The target was an ASCH domain-containing protein from Desulfurella.

Target sequence: MIAKENLKTIICQKAQDLEVGQYLDIRSYKRNRSVLLVRLQDSYRLIENGFRKLDINLDFDGLKAILKIIERIEFPRSHTIRIYKMDNFDETKMNLKRKKL

Starting nanobody, numbered sequentially along the chain: QVQLQESGGGSVQAGGSLTLSCAASGYNLRTVLSGWFRQAPGKENEGVAAIIVEDGAPTYADSVKGRFTISRDNAKDTVYLRMNSLKPEDTAIYYCASFRRPRDSDPARAYWGQGTQVTVSS

Predicted structure:
């Protein structure tokens, strides 16, 4: 679990360690909102599926810039945030663990 | 070729107002999110405000809430930042960003303007 004020730094660090096809699954404590960050060959695909529905391809500088905004939209209170490193992204992964409600 | 053209920067005294605008030109791409970012000397690039085109929902940095308003004219593909009650701490180069989809099936990509200087003197 990660304190929210360190979120940008930790996500950027973990994003650089991803291999192509790996992704981060970033969720609120209740796991009802998700942000996925997929490593592509020369970029990242950011998928926001919570309060808003976004699907954005960004280079690393764009990622650093948008993370502060994503934090406000999807994790508006000061909480611990869950980050999972995952293998083998595909479209079926977008709805894991948030399907039931 | 896509270009973002910023305007409206300049110098004002503390308490003043400025409105920035950023027009996208070039081929008709679908903008999904527009935003304003700023960089003060010696500091990291900071997100100031963003607006999602589909629902018009704005978000703001805490430091500007209640003072700044982001809006968008979808017909002109232009995003605005109305800045009121400016403080010396707002002094920075302001960049607009447009996250645009080349085709409906593609992820959006980030496009950046060249920046416009805002200077707030006490």
């Amino acid at each position: 679990m990660i304190a929210k004020e360190n979120l940008k730094t930790i996500i950027c660090q973990k994003a650089q360690d991803l291999e192509v096809g790996q992704y981060l699954d970033i969720r609120s404590y209740k796991r009802n909102r998700s942000v996925l960050l997929v490593r592509l060959q020369d970029s990242y695909r950011l998928i926001e599926n919570g309060f808003r529905k976004l699907d954005i391809n960004l280079d690393f500088d764009g990622l650093k810039a948008i993370l502060k905004i994503i934090e406000r939209i999807e994790f508006p209170r000061s909480h611990t945030i869950r980050i999972y490193k995952m293998d083998n992204f595909d479209e079926t992964k977008m709805n894991l663990k948030r399907k039931k409600l | 070729q896509v270009q973002l053209q910023e305007s409206g920067g300049g110098s004002v005294q503390a308490g003043g107002s400025l409105t920035l605008s950023c027009a996208a030109s070039g081929y008709n791409l679908r903008t999904v999110l527009s935003g304003w970012f700023r960089q003060a000397p010696g500091k990291e690039n900071e997100g100031v405000a963003a607006i999602i085109v589909e629902d018009g929902a704005p978000t703001y940095a805490d430091s500007v809430k209640g003072r700044f308003t982001i809006s968008r004219d979808n017909a002109k593909d232009t995003v605005y930042l109305r800045m009121n009650s400016l403080k010396p701490e707002d002094t920075a180069i302001y960049y607009c960003a447009s996250f645009r989809r080349p085709r409906d099936s593609d992820p959006a990509r980030a496009y950046w303007g060249q920046g416009t200087q805002v200077t707030v003197s006490s």

Every structure and every effect on binding here came from computer prediction, and none was measured.

## Candidate 1

The starting nanobody received three mutations: I to W at position 52 and A to R at position 57, both in CDR2, and A to Y at position 108 in CDR3. I52 had rested against target R52 and L54, A57 had no lasting contact, and A108 had formed a backbone hydrogen bond with target N57.

Predicted affinity was higher, and this became the reference. W52 additionally reached target I73, while Y108 packed against target I56 and added a backbone bond to target D59. The two rings probably buried more hydrophobic surface, although binder R57 sat near the like charge of target R52 and no mutation was tested alone.

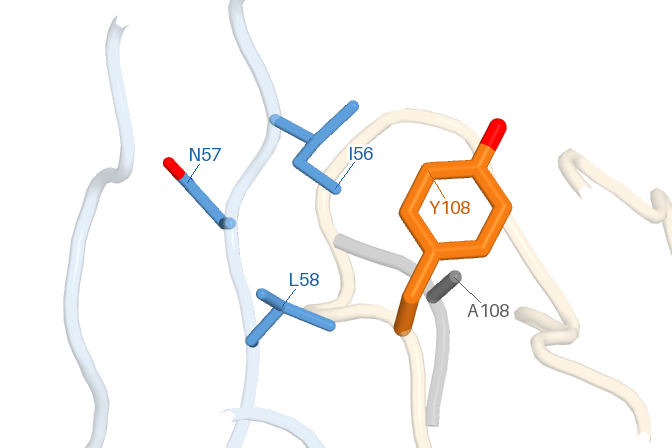
A to Y at position 108 near target I56, N57 and L58, with the old side chain gray, the new one orange and target residues blue. The close-ups each come from a single predicted structure, whose polar contacts are dashed; a bond that most other predictions lack is treated as absent in the text.

## Candidate 2

Next came V to A at position 32 in CDR1, R to I at position 57, and F to S at position 99 in CDR3. V32 had touched target I56, R57 had neighbored target R52, and F99 had covered G62, A65 and I66 on a target helix.

Predicted affinity fell sharply, and no reliable complex emerged. Shrinking two hydrophobic side chains may have hollowed out the interface.

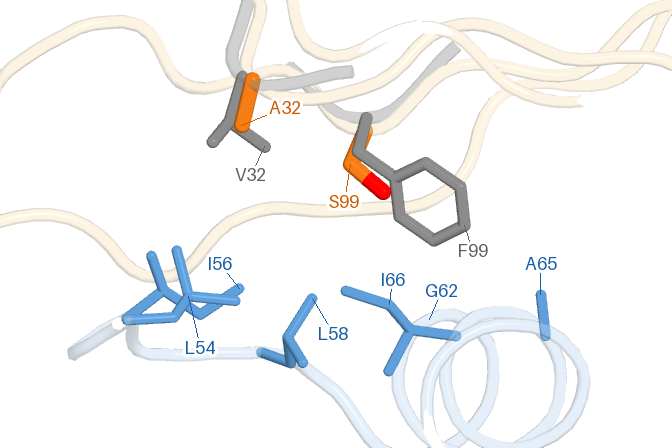
F to S at position 99 and V to A at position 32, near target I56, G62, A65 and I66.

## Candidate 3

This candidate combined V to K at position 32, P to T at position 107 in CDR3, and Y to A at position 108. V32 and Y108 had shared target I56, and P107 had lain against target S43, N57 and L58.

Predicted affinity was lower. K32 found no steady partner, T107 only grazed target N57, and A108 lacked the backbone bond to target D59. A looser hold on this target strand was the likely cost.

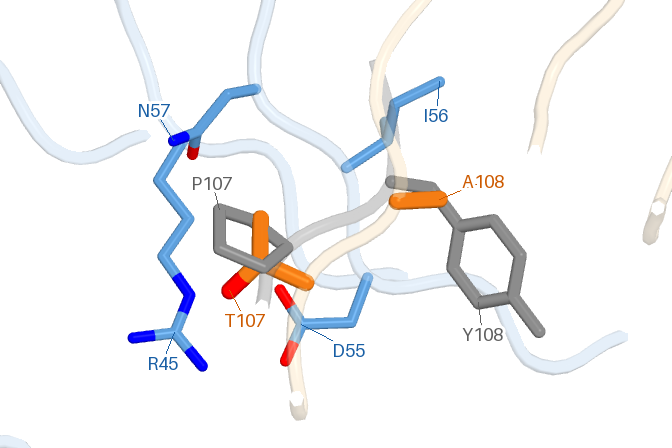
P to T at position 107 and Y to A at position 108, near target I56 and N57.

## Candidate 4

The only mutation was P to I at position 107, where proline had contacted target S43, N57 and L58.

Predicted affinity rose, making this the reference. I107 packed against target S43, L58 and D59. Binder Y108 gained contacts with target L58 and the backbone of target L101, and binder T59 hydrogen-bonded to target R52. Replacing the rigid proline may have let CDR3 settle more closely.

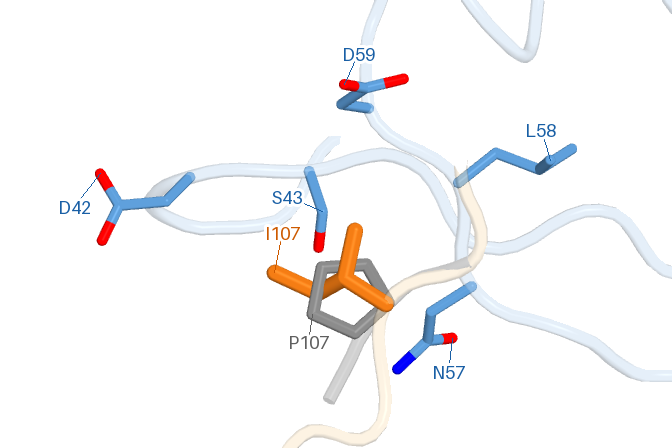
P to I at position 107, near target S43, N57, L58 and D59.

## Candidate 5

F to N at position 99 replaced a ring that had been touching target L58, G62, A65, I66 and I69.

The result was a much lower predicted affinity. N99 hydrogen-bonded to the backbone of target G62, but the ring's packing was gone. One polar bond apparently could not compensate for uncovering a largely hydrophobic patch.

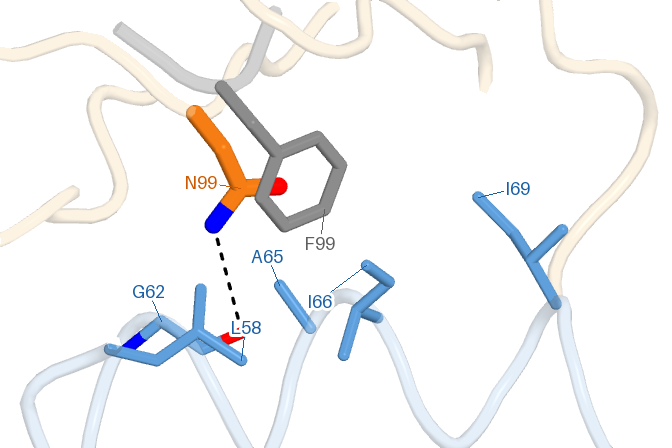
F to N at position 99, near target L58, G62, A65, I66 and I69.

## Candidate 6

W to Y at position 52 came with I to Q at position 107. In the reference, W52 had leaned on target R52 and L54, and I107 on target S43, L58 and D59.

The pair gave higher predicted affinity and became the new reference. Y52 hydrogen-bonded to target E48 and packed against E48, R52 and I73. Q107 hydrogen-bonded to target S43 while staying against L58. Both seemed to combine packing with a well-placed polar tip, though their shares could not be separated. Elsewhere, binder Y60 gained a backbone bond to target R72, while binder E46 lost its salt bridge to that arginine.

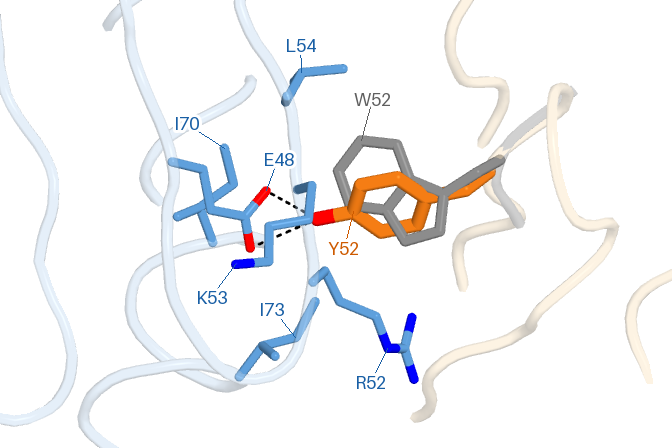
W to Y at position 52, near target E48, R52, L54 and I73.

## Candidate 7

CDR2 took Y to N at position 52 and R to S at position 57. Y52 had engaged target E48, R52 and I73, while R57 had packed on target R52 and hydrogen-bonded to the backbone of target F51.

Predicted affinity dropped steeply. Both replacements merely brushed the target, probably because they were too short, and the binder's framework lost hydrogen bonds to target K68 and R72.

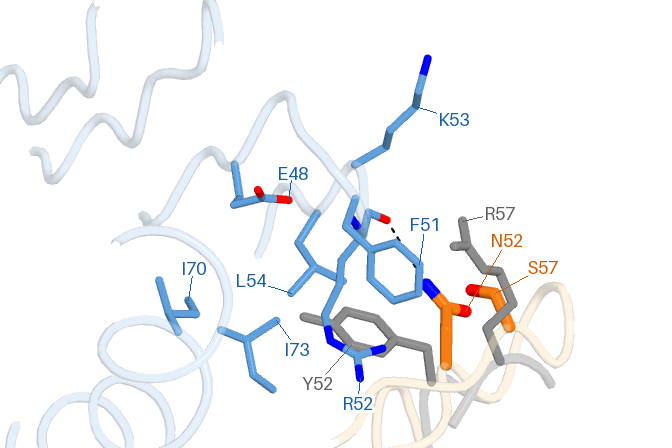
Y to N at position 52 and R to S at position 57, near target E48, F51, R52 and I73.

## Candidate 8

Here the mutations were Y to I at position 52, replacing the ring against target E48, R52 and I73, and R to K at position 109 in CDR3, where arginine had only skimmed target D59.

Predicted affinity was far lower. I52 retained only target R52, while K109 stayed as peripheral as the arginine. That suggested the loss came mainly from the tyrosine's reach and hydroxyl.

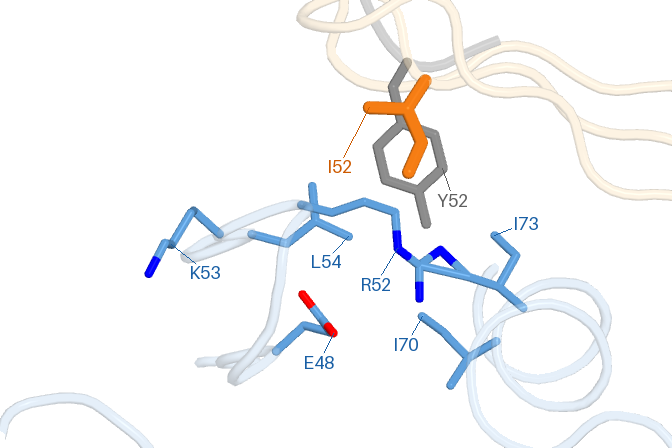
Y to I at position 52, near target E48, R52 and I73.

## Candidate 9

Y to N at position 108 was tried alone. The tyrosine had packed on target I56 and made backbone bonds with target N57 and D59.

This lowered predicted affinity greatly. N108 made only glancing contact with target N57 and L58. Since even the backbone bonds disappeared, the ring had probably helped hold the loop against the strand.

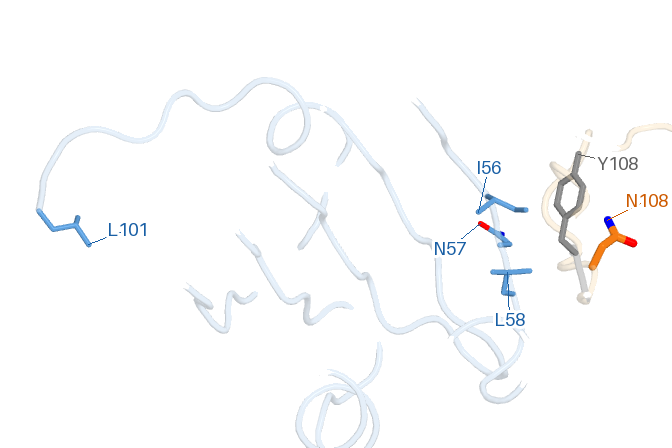
Y to N at position 108, near target I56, N57 and L58.

## Candidate 10

Q to T at position 107 was paired with Y to A at position 108. Q107 had contacted target S43 and L58, and Y108 target I56, N57 and D59.

A large fall in predicted affinity followed. The smaller residues still touched target L58, I56 and N57, but the hydrogen bonds to S43 and D59 were missing, which plausibly weakened the anchoring of CDR3.

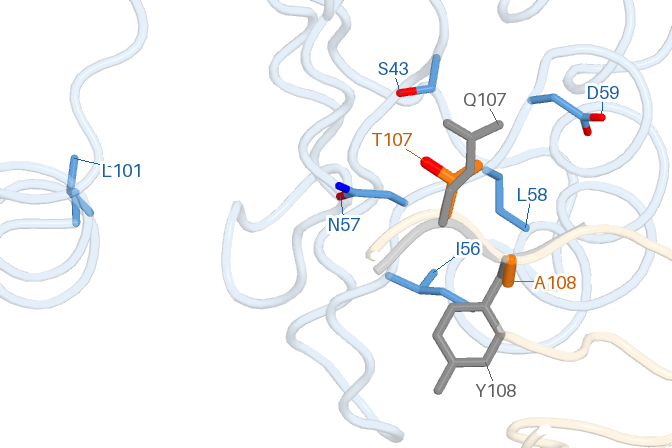
Q to T at position 107 and Y to A at position 108, near target S43, I56, N57, L58 and D59.

## Candidate 11

The mutations were L to I at position 33 in CDR1, Y to L at position 52, and R to E at position 57. L33 had touched target I66, Y52 target E48, R52 and I73, and R57 target F51 and R52.

Predicted affinity was much lower, with no trustworthy pose. Glutamate might have complemented target R52, but any such benefit was evidently outweighed, perhaps by the loss of the tyrosine.

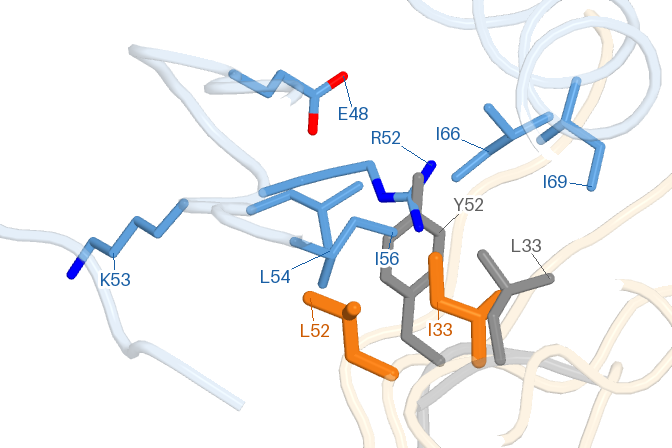
Y to L at position 52 and L to I at position 33, near target E48, R52 and I66.

## Candidate 12

R to P at position 57 accompanied Q to R at position 107. R57 had been hydrogen-bonded to target F51, and Q107 to target S43.

Predicted affinity declined. P57 packed on target R52 and made a backbone bond to it, while binder P58 lost its own. R107 spread over target D42, S43, L58 and D59 without forming a salt bridge. The wider contact apparently did not repay the lost hydrogen bonds.

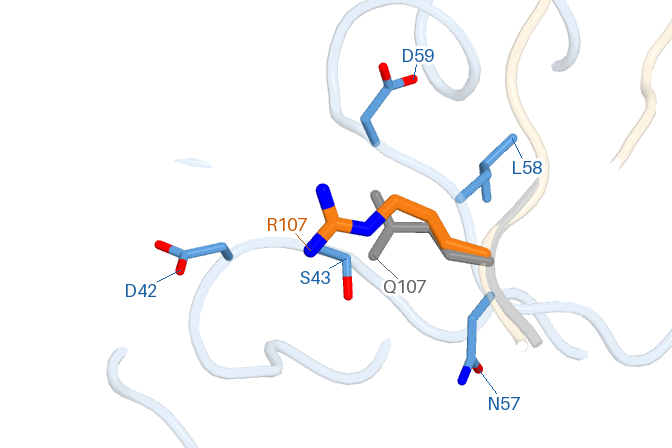
Q to R at position 107, near target D42, S43, L58 and D59.

## Candidate 13

This candidate carried A to R at position 50 in CDR2, R to K at position 101 in CDR3, and Y to N at position 108. A50 had sat against target I69, R101 had no regular partner, and Y108 had held target I56, N57 and D59.

Predicted affinity plunged, and the binder could not be placed with confidence. N108 had already been costly alone, and a bulky charge facing target I69 may have added to the damage.

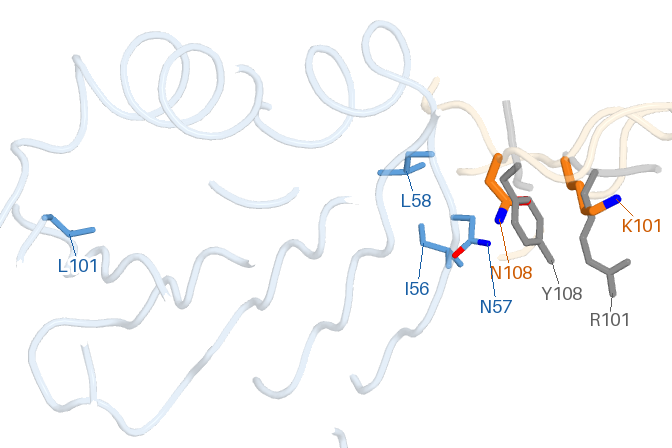
Y to N at position 108 and R to K at position 101, near target I56, N57 and L58.

## Candidate 14

F to D at position 99 was combined with R to H at position 101. F99 had covered target G62, A65 and I66, whereas R101 had made no consistent contact.

Predicted affinity came out far lower, without a dependable pose. The likelier cause was the aspartate, since burying a charge against hydrophobic surface is expensive.

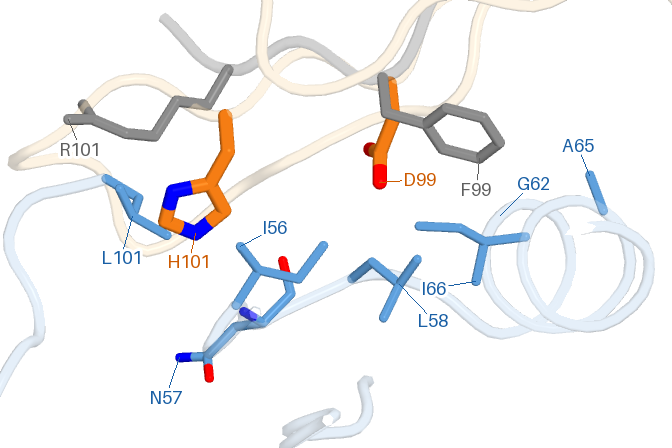
F to D at position 99 and R to H at position 101, near target G62, A65 and I66.

## Candidate 15

Y to S at position 52, R to K at position 57 and F to N at position 99 came together. The first two residues had engaged target E48, F51, R52 and I73, and F99 the helix around target A65.

Predicted affinity decreased dramatically, and the modelled complex was unreliable. Two rings were gone, and N99 alone had caused a large drop before, so little could be learned about the lysine.

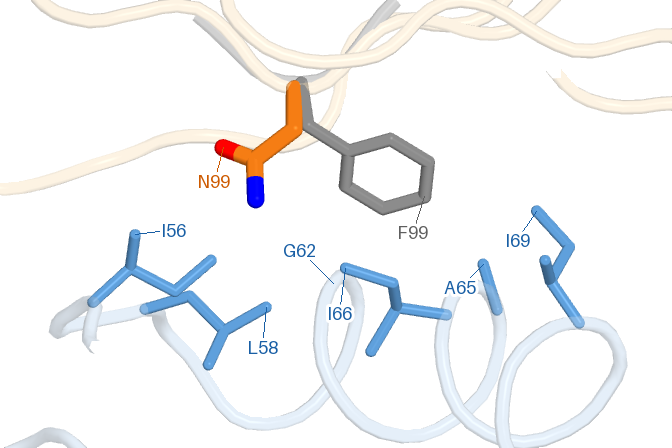
F to N at position 99, near target G62, A65, I66 and I69.

## Candidate 16

CDR3 received R to Y at position 101, which had no stable contact, and Y to P at position 108, which had lain along target I56, N57 and D59.

Predicted affinity was greatly reduced, and no convincing pose was found. Proline lacks both the aromatic ring and a backbone NH, so it probably disrupted pairing with the target strand.

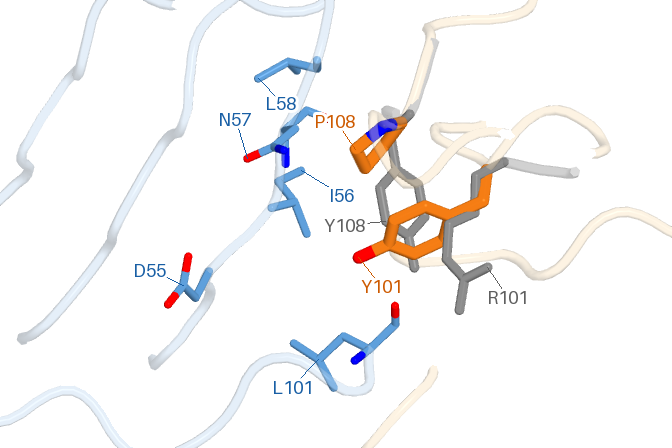
Y to P at position 108 and R to Y at position 101, near target I56, N57 and L58.

## Candidate 17

D to G at position 106 changed a CDR3 residue that had hydrogen-bonded to target N57.

Predicted affinity went down. G106 hardly reached target N57, although binder Q107 picked up contact with target D59. The missing bond, and perhaps a floppier loop, offered an explanation.

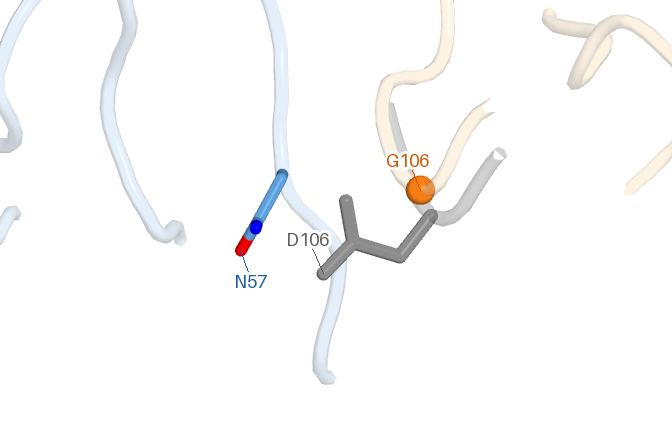
D to G at position 106, near target N57.

## Candidate 18

Three neighbors changed: Q to N at position 107, Y to I at position 108, and R to N at position 109. Q107 had touched target S43 and L58, Y108 target I56, N57 and D59, and R109, faintly, D59.

Predicted affinity ended up much lower. N107 bonded to target N57 instead of S43, and N109 scarcely touched the target. I108 kept target I56 but neither backbone bond, suggesting that hydrophobicity alone was insufficient there.

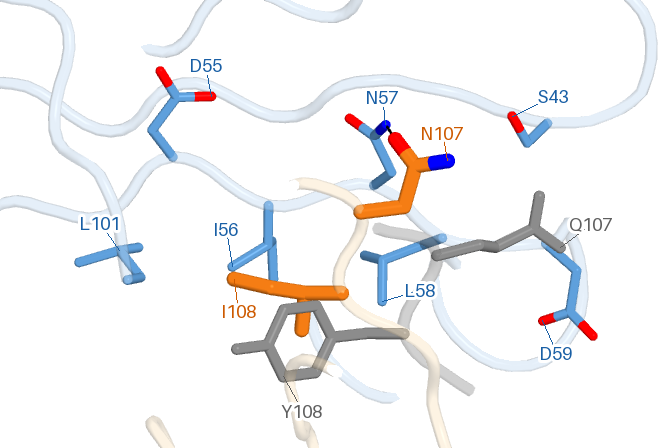
Y to I at position 108 and Q to N at position 107, near target S43, I56, N57 and D59.

## Candidate 19

R to W at position 57 joined Y to S at position 108. R57 had contacted target F51 and R52, and Y108 target I56, N57 and D59.

Predicted affinity was lower, and the binder shifted. W57 packed on target R52 and I73, S108 hydrogen-bonded to target N57, and binder D55 formed a salt bridge with target R52. These contacts may have partly offset losing the tyrosine and the framework's hold on target K68.

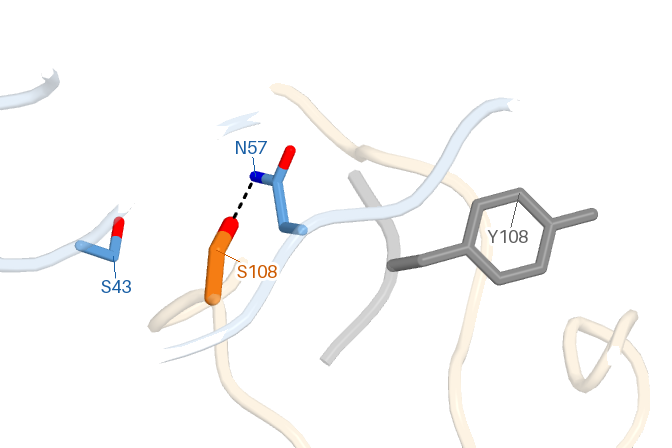
Y to S at position 108, near target S43 and N57.

## What the target wanted

Candidate 6 was the best overall, with far higher predicted affinity than the start. It carried I to Y at position 52, A to R at position 57, P to Q at position 107 and A to Y at position 108.

Final sequence: QVQLQESGGGSVQAGGSLTLSCAASGYNLRTVLSGWFRQAPGKENEGVAAIYVEDGRPTYADSVKGRFTISRDNAKDTVYLRMNSLKPEDTAIYYCASFRRPRDSDQYRAYWGQGTQVTVSS

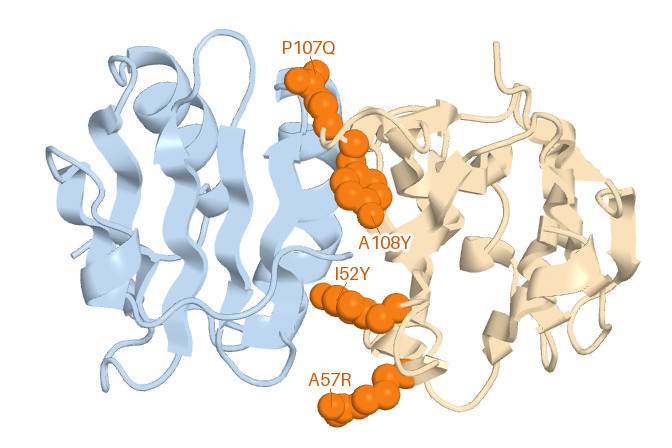
The final complex, with the target pale blue, the binder pale orange and side chains that differ from the start as orange spheres.

The predictions favored hydrophobic cover for target A65, I66 and I69, supplied by binder F99 with L33, F37, A50 and W112. Along the target strand, they favored Y108, packed on I56 and backbone-bonded to N57 and D59, with D106 also bonding to N57. Position 107 did well with isoleucine or glutamine against target L58, the latter also bonding to S43.

In CDR2, the predictions favored an aromatic residue at position 52, with tyrosine reaching both target E48 and I73. R57 was tolerated beside the like charge of target R52, but was never varied alone. Framework hydrogen bonds to target K68 and R72 completed the interface.

The changes to avoid, by these predictions, were small polar or charged residues at position 99, giving up the rings at positions 52 and 108, and stripping the side chain from position 106.